A lone phenylalanine stands out among the helix, strand and loop residues of the site examined here. It belongs to the ribosomal processing cysteine protease Prp of Candidatus Hepatoplasma crinochetorum, our target for a nanobody. Every structure below is a model of the two proteins together, and every binding outcome is a prediction drawn from such models.

Target sequence: MIFINFYKNKQQEFIKFKIKGHADLNKDDLKNKLICAGCSAIIFGTVNSLDNLDHNNCQILIKDNLIEINILKITIQNQILLKGLYYSLSTLQEDNYDNIKIKIG

Starting nanobody: QVQLVETGGGLVQPGGSLRLSCAASGFTFFIARMGWARQVPGKGLEWVSYIGFAGNAYYQDSVKGRFTISRDNAKSTVYLQMNSLKPEDTAVYYCATVAMISGGTAEFDSWGQGTQVTVSS

A model of the two together, with the target as the first chain:
């Protein structure tokens, strides 16, 4: 089960993203492999975009089973990228509700 | 389980060059952010350079233009090319994995054993 959290401030701006949990990588199930590849591509693409486009205004933690993005200063760049992250992951979730849980909290 | 092994240190004259290598194992290298830190005699540990998994490189001001970090994902190896070396660059150099980047500054979490670089006449 993959748990994804987005956090907003009072102005409805994204200030934090957090993902934790495990996809079962030991299964030979093609659906699980596609879910892992999709999540990884979306998340690491966004991290790379933040590193290139807004490097100094973000704090990015990457550890085993945990990735966090914290916004240090709101910018046009990081808000577009976090909205894109939200819509991309929501698209993947629509056919994968049993494996992906997305919350705004 | 993370293993990082540095090689390529040694004694070099001022103005000379060295290339450090860091062989990595025990983790998924191609999605890891990697970096170099150094322990300068009589001073604390300081970051030198780090590189993102897509190859974007960052440097502390004192080494910009002289040092180049690179990675070879096929060999799970990070390099530090050090040119125009100065006595102030004398240190033990450590390869490390990056846990966090905050405001452009890296915090490291897994370390190698280090390799000595000595710049002396």
């Amino acid at each position: 089960m993959i748990f994804i959290n987005f956090y907003k401030n009072k102005q409805q701006e994204f200030i934090k993203f957090k993902i934790k949990g495990h996809a079962d990588l030991n299964k030979d199930d093609l659906k699980n492999k596609l879910i892992c590849a999709g999540c990884s591509a979306i998340i690491f693409g966004t991290v790379n975009s933040l590193d290139n486009l807004d490097h100094n205004n973000c704090q990015i933690l990457i550890k085993d089973n945990l990735i966090e993005i914290n916004i240090l200063k709101i910018t046009i760049q990081n808000q577009i990228l976090l909205k894109g992250l939200y819509y991309s992951l929501s698209t993947l979730q629509e056919d994968n509700y049993d494996n992906i849980k997305i919350k705004i909290g | 389980q993370v293993q990082l092994v540095e090689t390529g240190g040694g004694l070099v004259q001022p103005g000379g060059s060295l290339r450090l290598s860091c062989a990595a194992s025990g983790f998924t290298f191609f999605i890891a952010r990697m970096g170099w830190a150094r322990q300068v005699p009589g001073k604390g540990l300081e970051w030198v350079s780090y590189i993102g998994f897509a190859g974007n490189a960052y440097y502390q001001d004192s080494v910009k233009g002289r040092f180049t970090i690179s990675r070879d994902n096929a060999k799970s190896t990070v390099y530090l090319q050090m040119n125009s070396l100065k006595p102030e660059d004398t240190a033990v150099y450590y390869c490390a994995t990056v846990a966090m980047i905050s405001g452009g500054t890296a915090e490291f979490d897994s370390w190698g054993q280090g390799t000595q670089v000595t710049v002396s006449s």

Numbering runs sequentially along each chain, with no antibody scheme. Edits are always in the nanobody, and each mutant is built on and compared with the current lead. The first lead is the starting design, which has no reliable modeled pose.

## Mutant 1

With Tyr50→Ser/Phe53→Ala/Tyr58→Phe, computed binding goes down. These CDR2 edits remove two rings and a hydroxyl, but neither design docks convincingly, so no contact explains the drop.

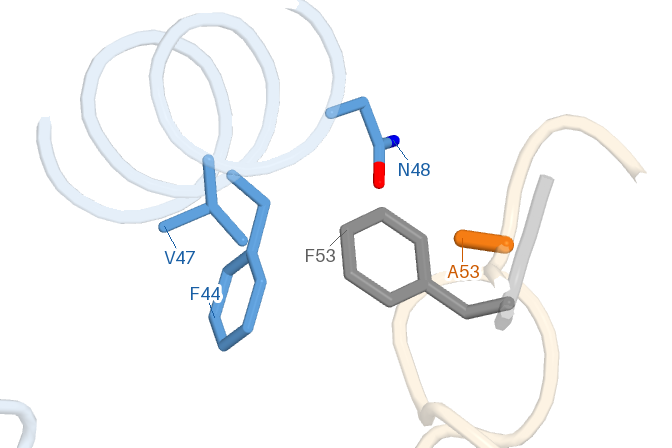
Phe53→Ala near target Phe44, Val47 and Asn48, with the old side chain gray, the new one orange and target residues blue. Dashes in these pictures mark polar contacts in a single prediction; the discussion ignores those that don't recur across predictions.

## Mutant 2

Tyr50→Phe/Phe53→Tyr/Ile101→Ser lowers computed binding. CDR2 keeps its rings while CDR3 loses a hydrophobic side chain. The pose remains uncertain, and so does the cause.

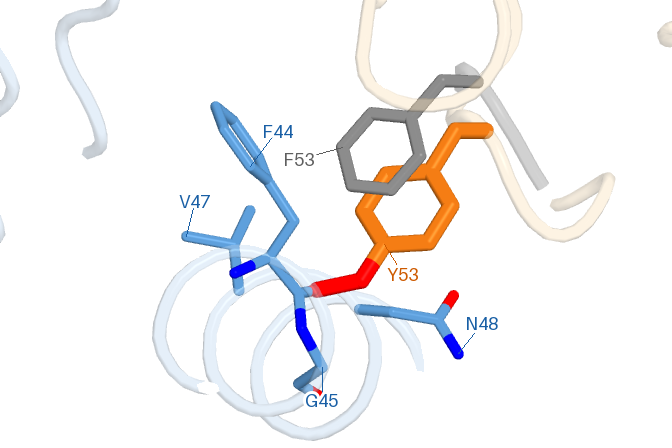
Phe53→Tyr near target Phe44, Val47 and Asn48.

## Mutant 3

Computed binding goes up with Ser102→Thr, which becomes the current lead. A credible pose appears, with this CDR3 threonine hydrogen-bonding to and resting against target Gln59. The backbones of nanobody Ile101 and Gly103 pair with target Ile60 and Cys58. Threonine's branched side chain favors an extended backbone, which may support this pairing along the target's strand.

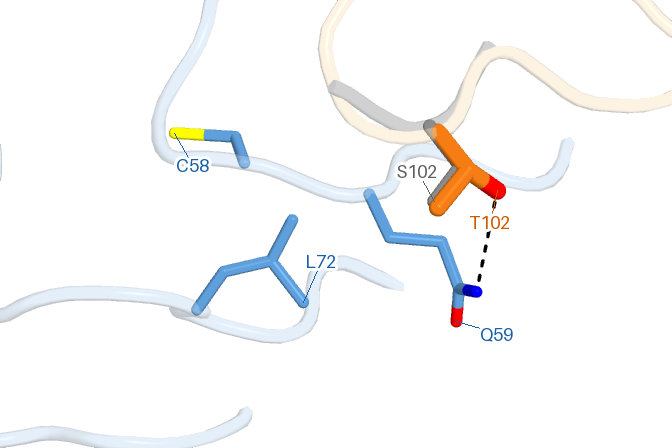
Ser102→Thr near target Cys58, Gln59 and Leu72.

## Mutant 4

Tyr50→Ala/Ile101→Ala/Asp109→Asn sends computed binding sharply down. The lead's Tyr50 hydrogen-bonds to and packs against target His55, while Asp109 only grazes target Lys63. The mutant has no dependable pose, perhaps because alanine neither replaces the tyrosine's contacts nor favors a strand as isoleucine does.

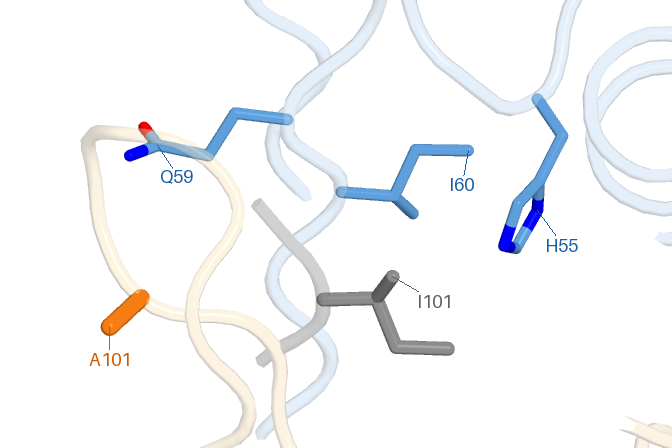
Ile101→Ala overlaid on the lead's pose, near target His55, Gln59 and Ile60.

## Mutant 5

For Tyr58→Asn/Thr102→Glu/Gly104→Glu, computed binding falls steeply. The pose becomes unreliable. Two working side chains are replaced: Thr102, and Tyr58, which bonds to the backbone of target Asp51 and leans on target His55. Gly104 only brushes the target's loop, where a glutamate may fit poorly.

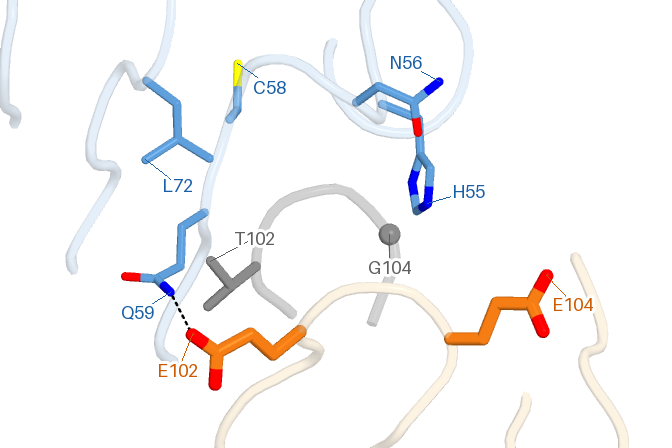
Thr102→Glu/Gly104→Glu near target His55, Asn56 and Gln59.

## Mutant 6

Phe53→Leu/Tyr58→Gln/Gly104→Ala brings computed binding down. In the lead, Phe53 covers a hydrophobic patch of target Phe44, Val47 and Ile62. Losing both this ring and Tyr58's may leave too little packing, and the model no longer settles on a pose.

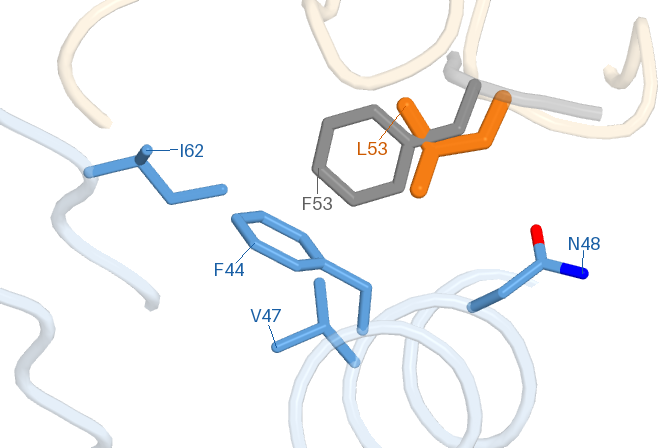
Phe53→Leu near target Phe44, Val47 and Ile62.

## Mutant 7

A large drop in computed binding follows Phe53→Trp/Asn56→Asp/Gly103→Phe. The lead's Asn56 hydrogen-bonds to target Asn52, and Gly103 pairs with the strand. Extra bulk or the new charge could explain the loss of a trustworthy pose, but the effects cannot be separated.

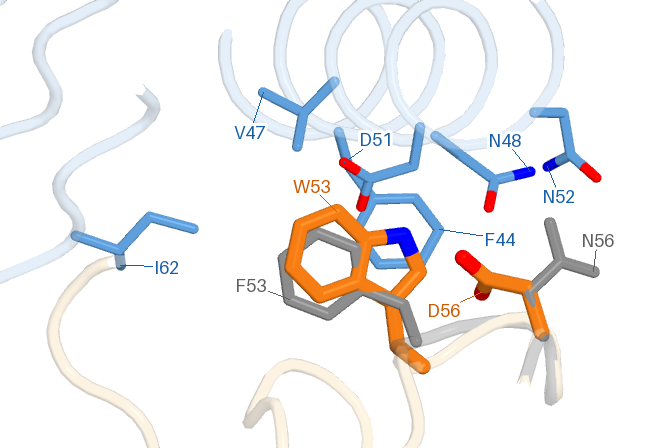
Phe53→Trp/Asn56→Asp overlaid on the lead's pose, near target Phe44, Asp51 and Asn52.

## Mutant 8

Under Phe53→Arg/Ala54→Ser, computed binding declines. No clear pose remains. Ala54 only skims target Asn48 in the lead, so the likelier cause is the charged arginine replacing a ring on the hydrophobic patch.

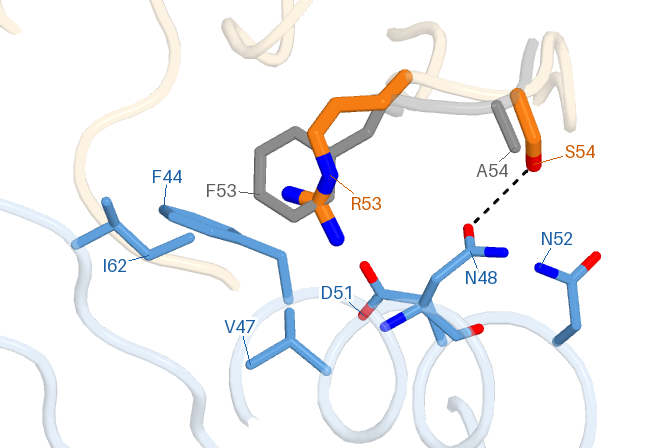
Phe53→Arg/Ala54→Ser near target Phe44, Val47 and Asn48.

## Mutant 9

Ile101→Val leaves computed binding about level, and the lead stands. Both residues make the same backbone hydrogen bond with target Ile60. Both also branch next to the backbone, which may matter more here than isoleucine's extra carbon.

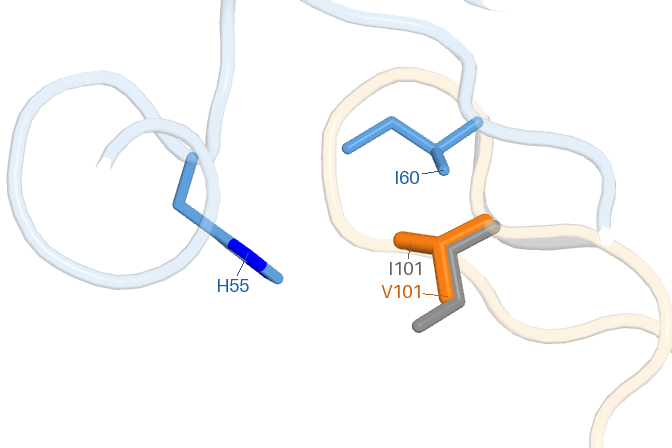
Ile101→Val near target His55 and Ile60.

## Mutant 10

Computed binding goes down with Asn56→Asp/Tyr58→Pro/Met100→Leu. The pose is again doubtful. Leucine preserves the greasy character of Met100, which lies against target Gln59 and Leu61. The CDR2 edits look more disruptive, adding a charge and removing a hydrogen-bonding ring.

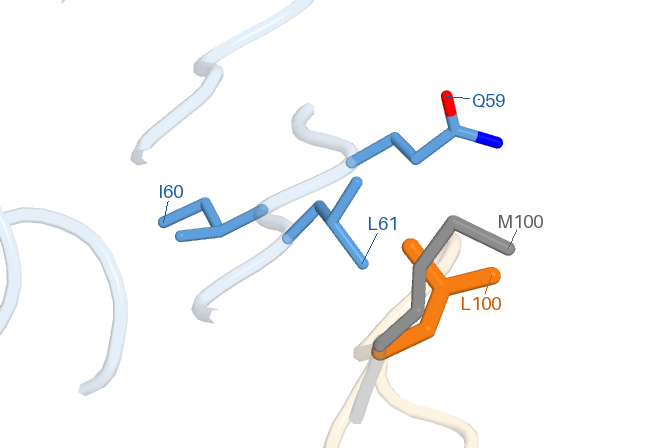
Met100→Leu near target Gln59, Ile60 and Leu61.

## Mutant 11

Ile31→Thr/Arg33→Phe/Tyr58→His raises computed binding, and all three edits carry forward. In CDR1, Thr31 keeps isoleucine's contact with target Phe44. Arg33 bonded to the backbone of target Ile60 and touched Ile62; Phe33 gives up that bond but spans target Val47, Asp51 and Ile62, plausibly a better match for this mostly nonpolar surface.

His58 bonds to the side chain of target Asp51 instead of its backbone and stays against target His55. Nearby, nanobody Tyr50 switches from target His55 to Asp51, nanobody Asn56 gains a bond to the backbone of target Asn48, and Phe53 leaves target Val47.

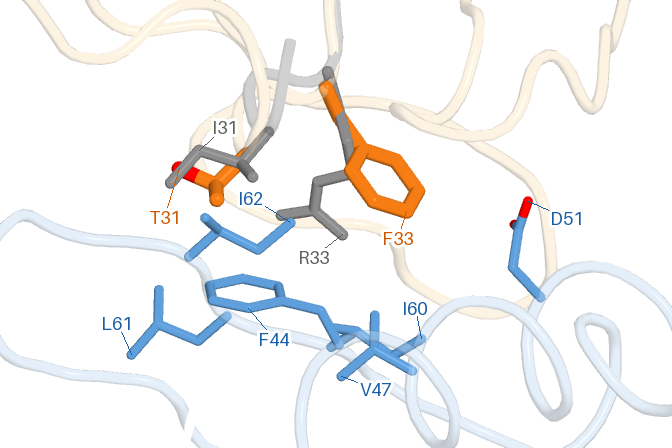
Arg33→Phe/Ile31→Thr near target Phe44, Val47, Asp51 and Ile62.

## Mutant 12

With Phe53→Leu/Met100→Leu/Ala106→Pro, computed binding goes up, giving a new lead. Leu53 keeps target Phe44 but loses Asn48, Leu100 retains methionine's partners, and position 106 makes no lasting contact. The contacts do not explain the gain, though proline may stiffen CDR3. Both leucines appeared earlier in losing mutants, so accompanying edits evidently matter.

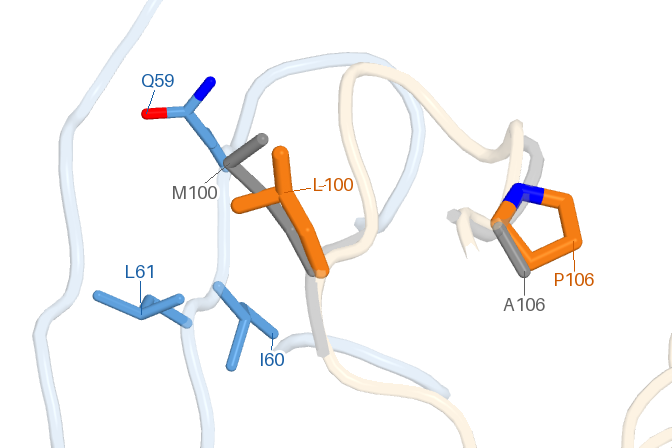
Met100→Leu/Ala106→Pro near target Gln59, Ile60 and Leu61.

## Mutant 13

Ala54→Gly/Ala99→Phe lifts computed binding, and this mutant takes over as lead. Gly54 preserves a backbone hydrogen bond to target Asn48. In CDR3, Phe99 keeps alanine's backbone pairing with target Ile62 and adds packing against target Leu61 and Lys63. That added coverage may outweigh the loss of Tyr50's bond to target Asp51.

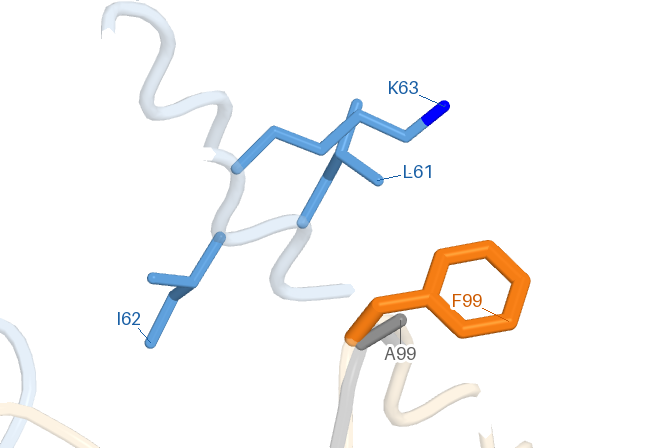
Ala99→Phe near target Leu61, Ile62 and Lys63.

## Mutant 14

Computed binding drops heavily with Leu53→Phe/Asn56→Asp/Ile101→Tyr. Yet contacts multiply: Phe53 adds target Val47 and Asn48, while Tyr101 keeps its strand pairing, bonds to target Asp51 and touches His55 and Ile60. However, nanobody Asn56 donated a hydrogen bond to the backbone of target Asp51, and aspartate instead puts a negative charge beside that acid. Repulsion is a plausible cause, as is crowding by the new rings.

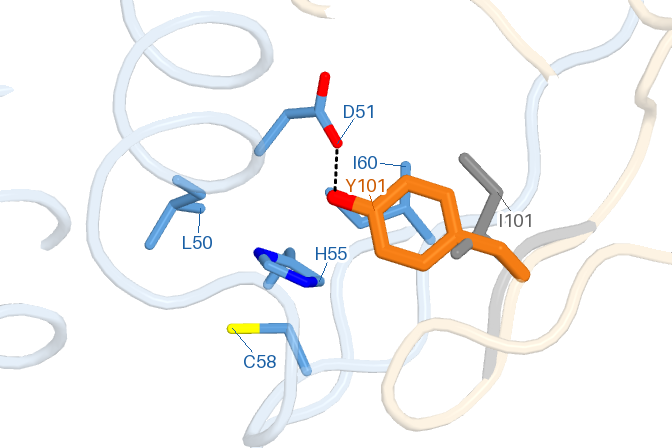
Ile101→Tyr near target Asp51, His55 and Ile60.

## Mutant 15

Thr31→Arg/Phe33→His/Leu53→Ala takes computed binding far down. Arg31 merely grazes target Phe44, and His33 shifts toward that ring, keeping target Ile62 but abandoning Val47 and Asp51. Ala53 still touches Phe44. Gly54's bond to target Asn48 and His58's packing against target His55 also disappear. More polar or smaller side chains probably cover the patch less well.

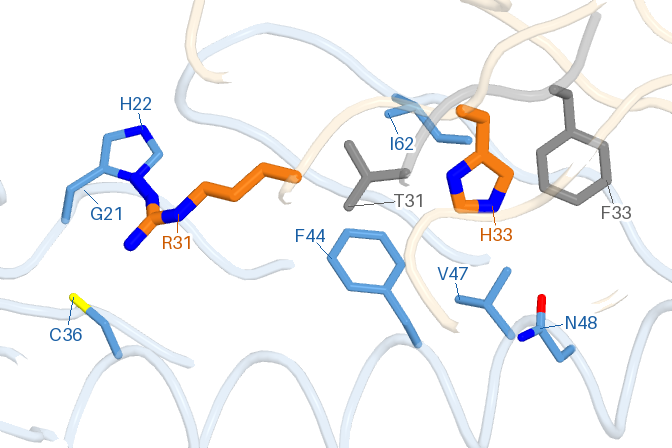
Phe33→His/Thr31→Arg near target Phe44, Val47 and Ile62.

## Mutant 16

Leu100→Val/Thr102→Ser/Pro106→Ala causes a steep fall in computed binding. Val100 keeps the same partners, and Ala106, like proline, has no steady contact. Ser102 still touches target Gln59 but loses the hydrogen bond. This agrees with threonine's advantage in mutant 3, though the other edits may contribute.

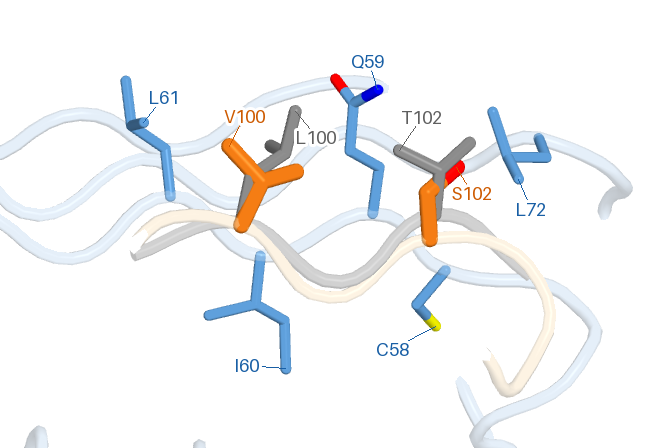
Leu100→Val/Thr102→Ser near target Gln59, Ile60 and Leu61.

## Mutant 17

Computed binding goes up with Phe30→Ser/Ala32→Ser/Ala57→Pro, and the edits are kept. None of these positions holds a steady target contact before or after. Any benefit is presumably indirect, perhaps through the shapes of CDR1 and CDR2.

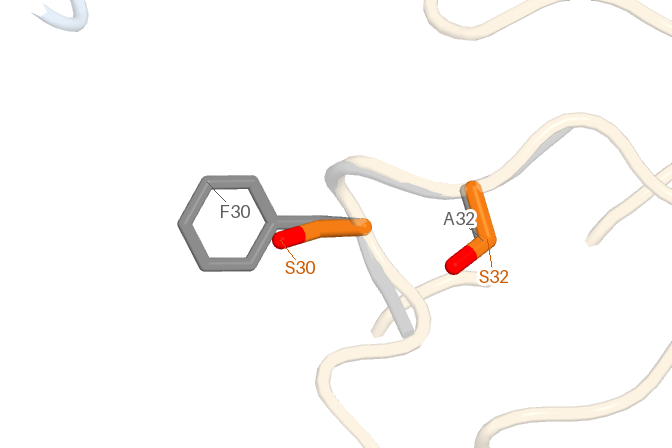
Phe30→Ser/Ala32→Ser, with no target residue close enough to draw.

## What the target wants

Mutant 17 is the best design overall, with a confidently modeled interface and computed binding far above the start. It combines the edits of mutants 3, 11, 12, 13 and 17.

Final nanobody: QVQLVETGGGLVQPGGSLRLSCAASGFTFSTSFMGWARQVPGKGLEWVSYIGLGGNPHYQDSVKGRFTISRDNAKSTVYLQMNSLKPEDTAVYYCATVFLITGGTPEFDSWGQGTQVTVSS

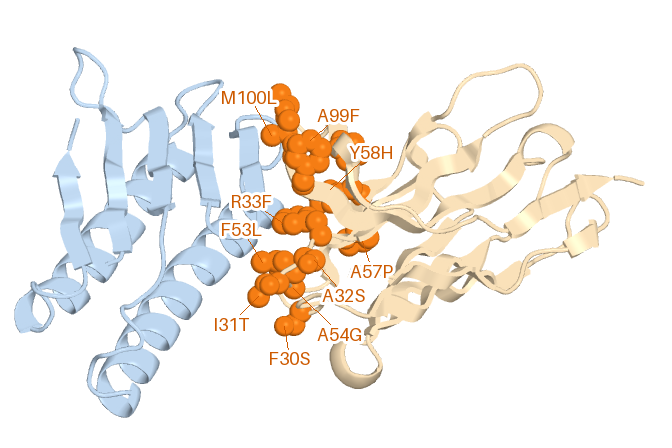
The final complex, with the target pale blue, the nanobody pale orange and side chains changed from the start as orange spheres.

The predictions favor a CDR3 that runs along the target's strand, with nanobody residues 99, 101 and 103 pairing backbone to backbone with target Ile62, Ile60 and Cys58. The preferred side chains are phenylalanine at 99 and leucine at 100 against target Leu61, isoleucine or valine at 101, and glycine at 103. Threonine at 102, facing target Gln59, is the only gain shown by a single edit.

On the helix, the models favor uncharged packing: nanobody Thr31 and Leu53 against target Phe44, and Phe33 across target Val47 and Ile62. Hydrogen bonds complete the interface, from nanobody Gly54 to target Asn48, and from nanobody Tyr50, Asn56 and His58 to target Asp51 and His55.

The predictions argue against aspartate at nanobody position 56, arginine beside target Phe44, and serine or glutamate at 102, although most of this evidence comes from combined edits. More contacts alone do not ensure better computed binding.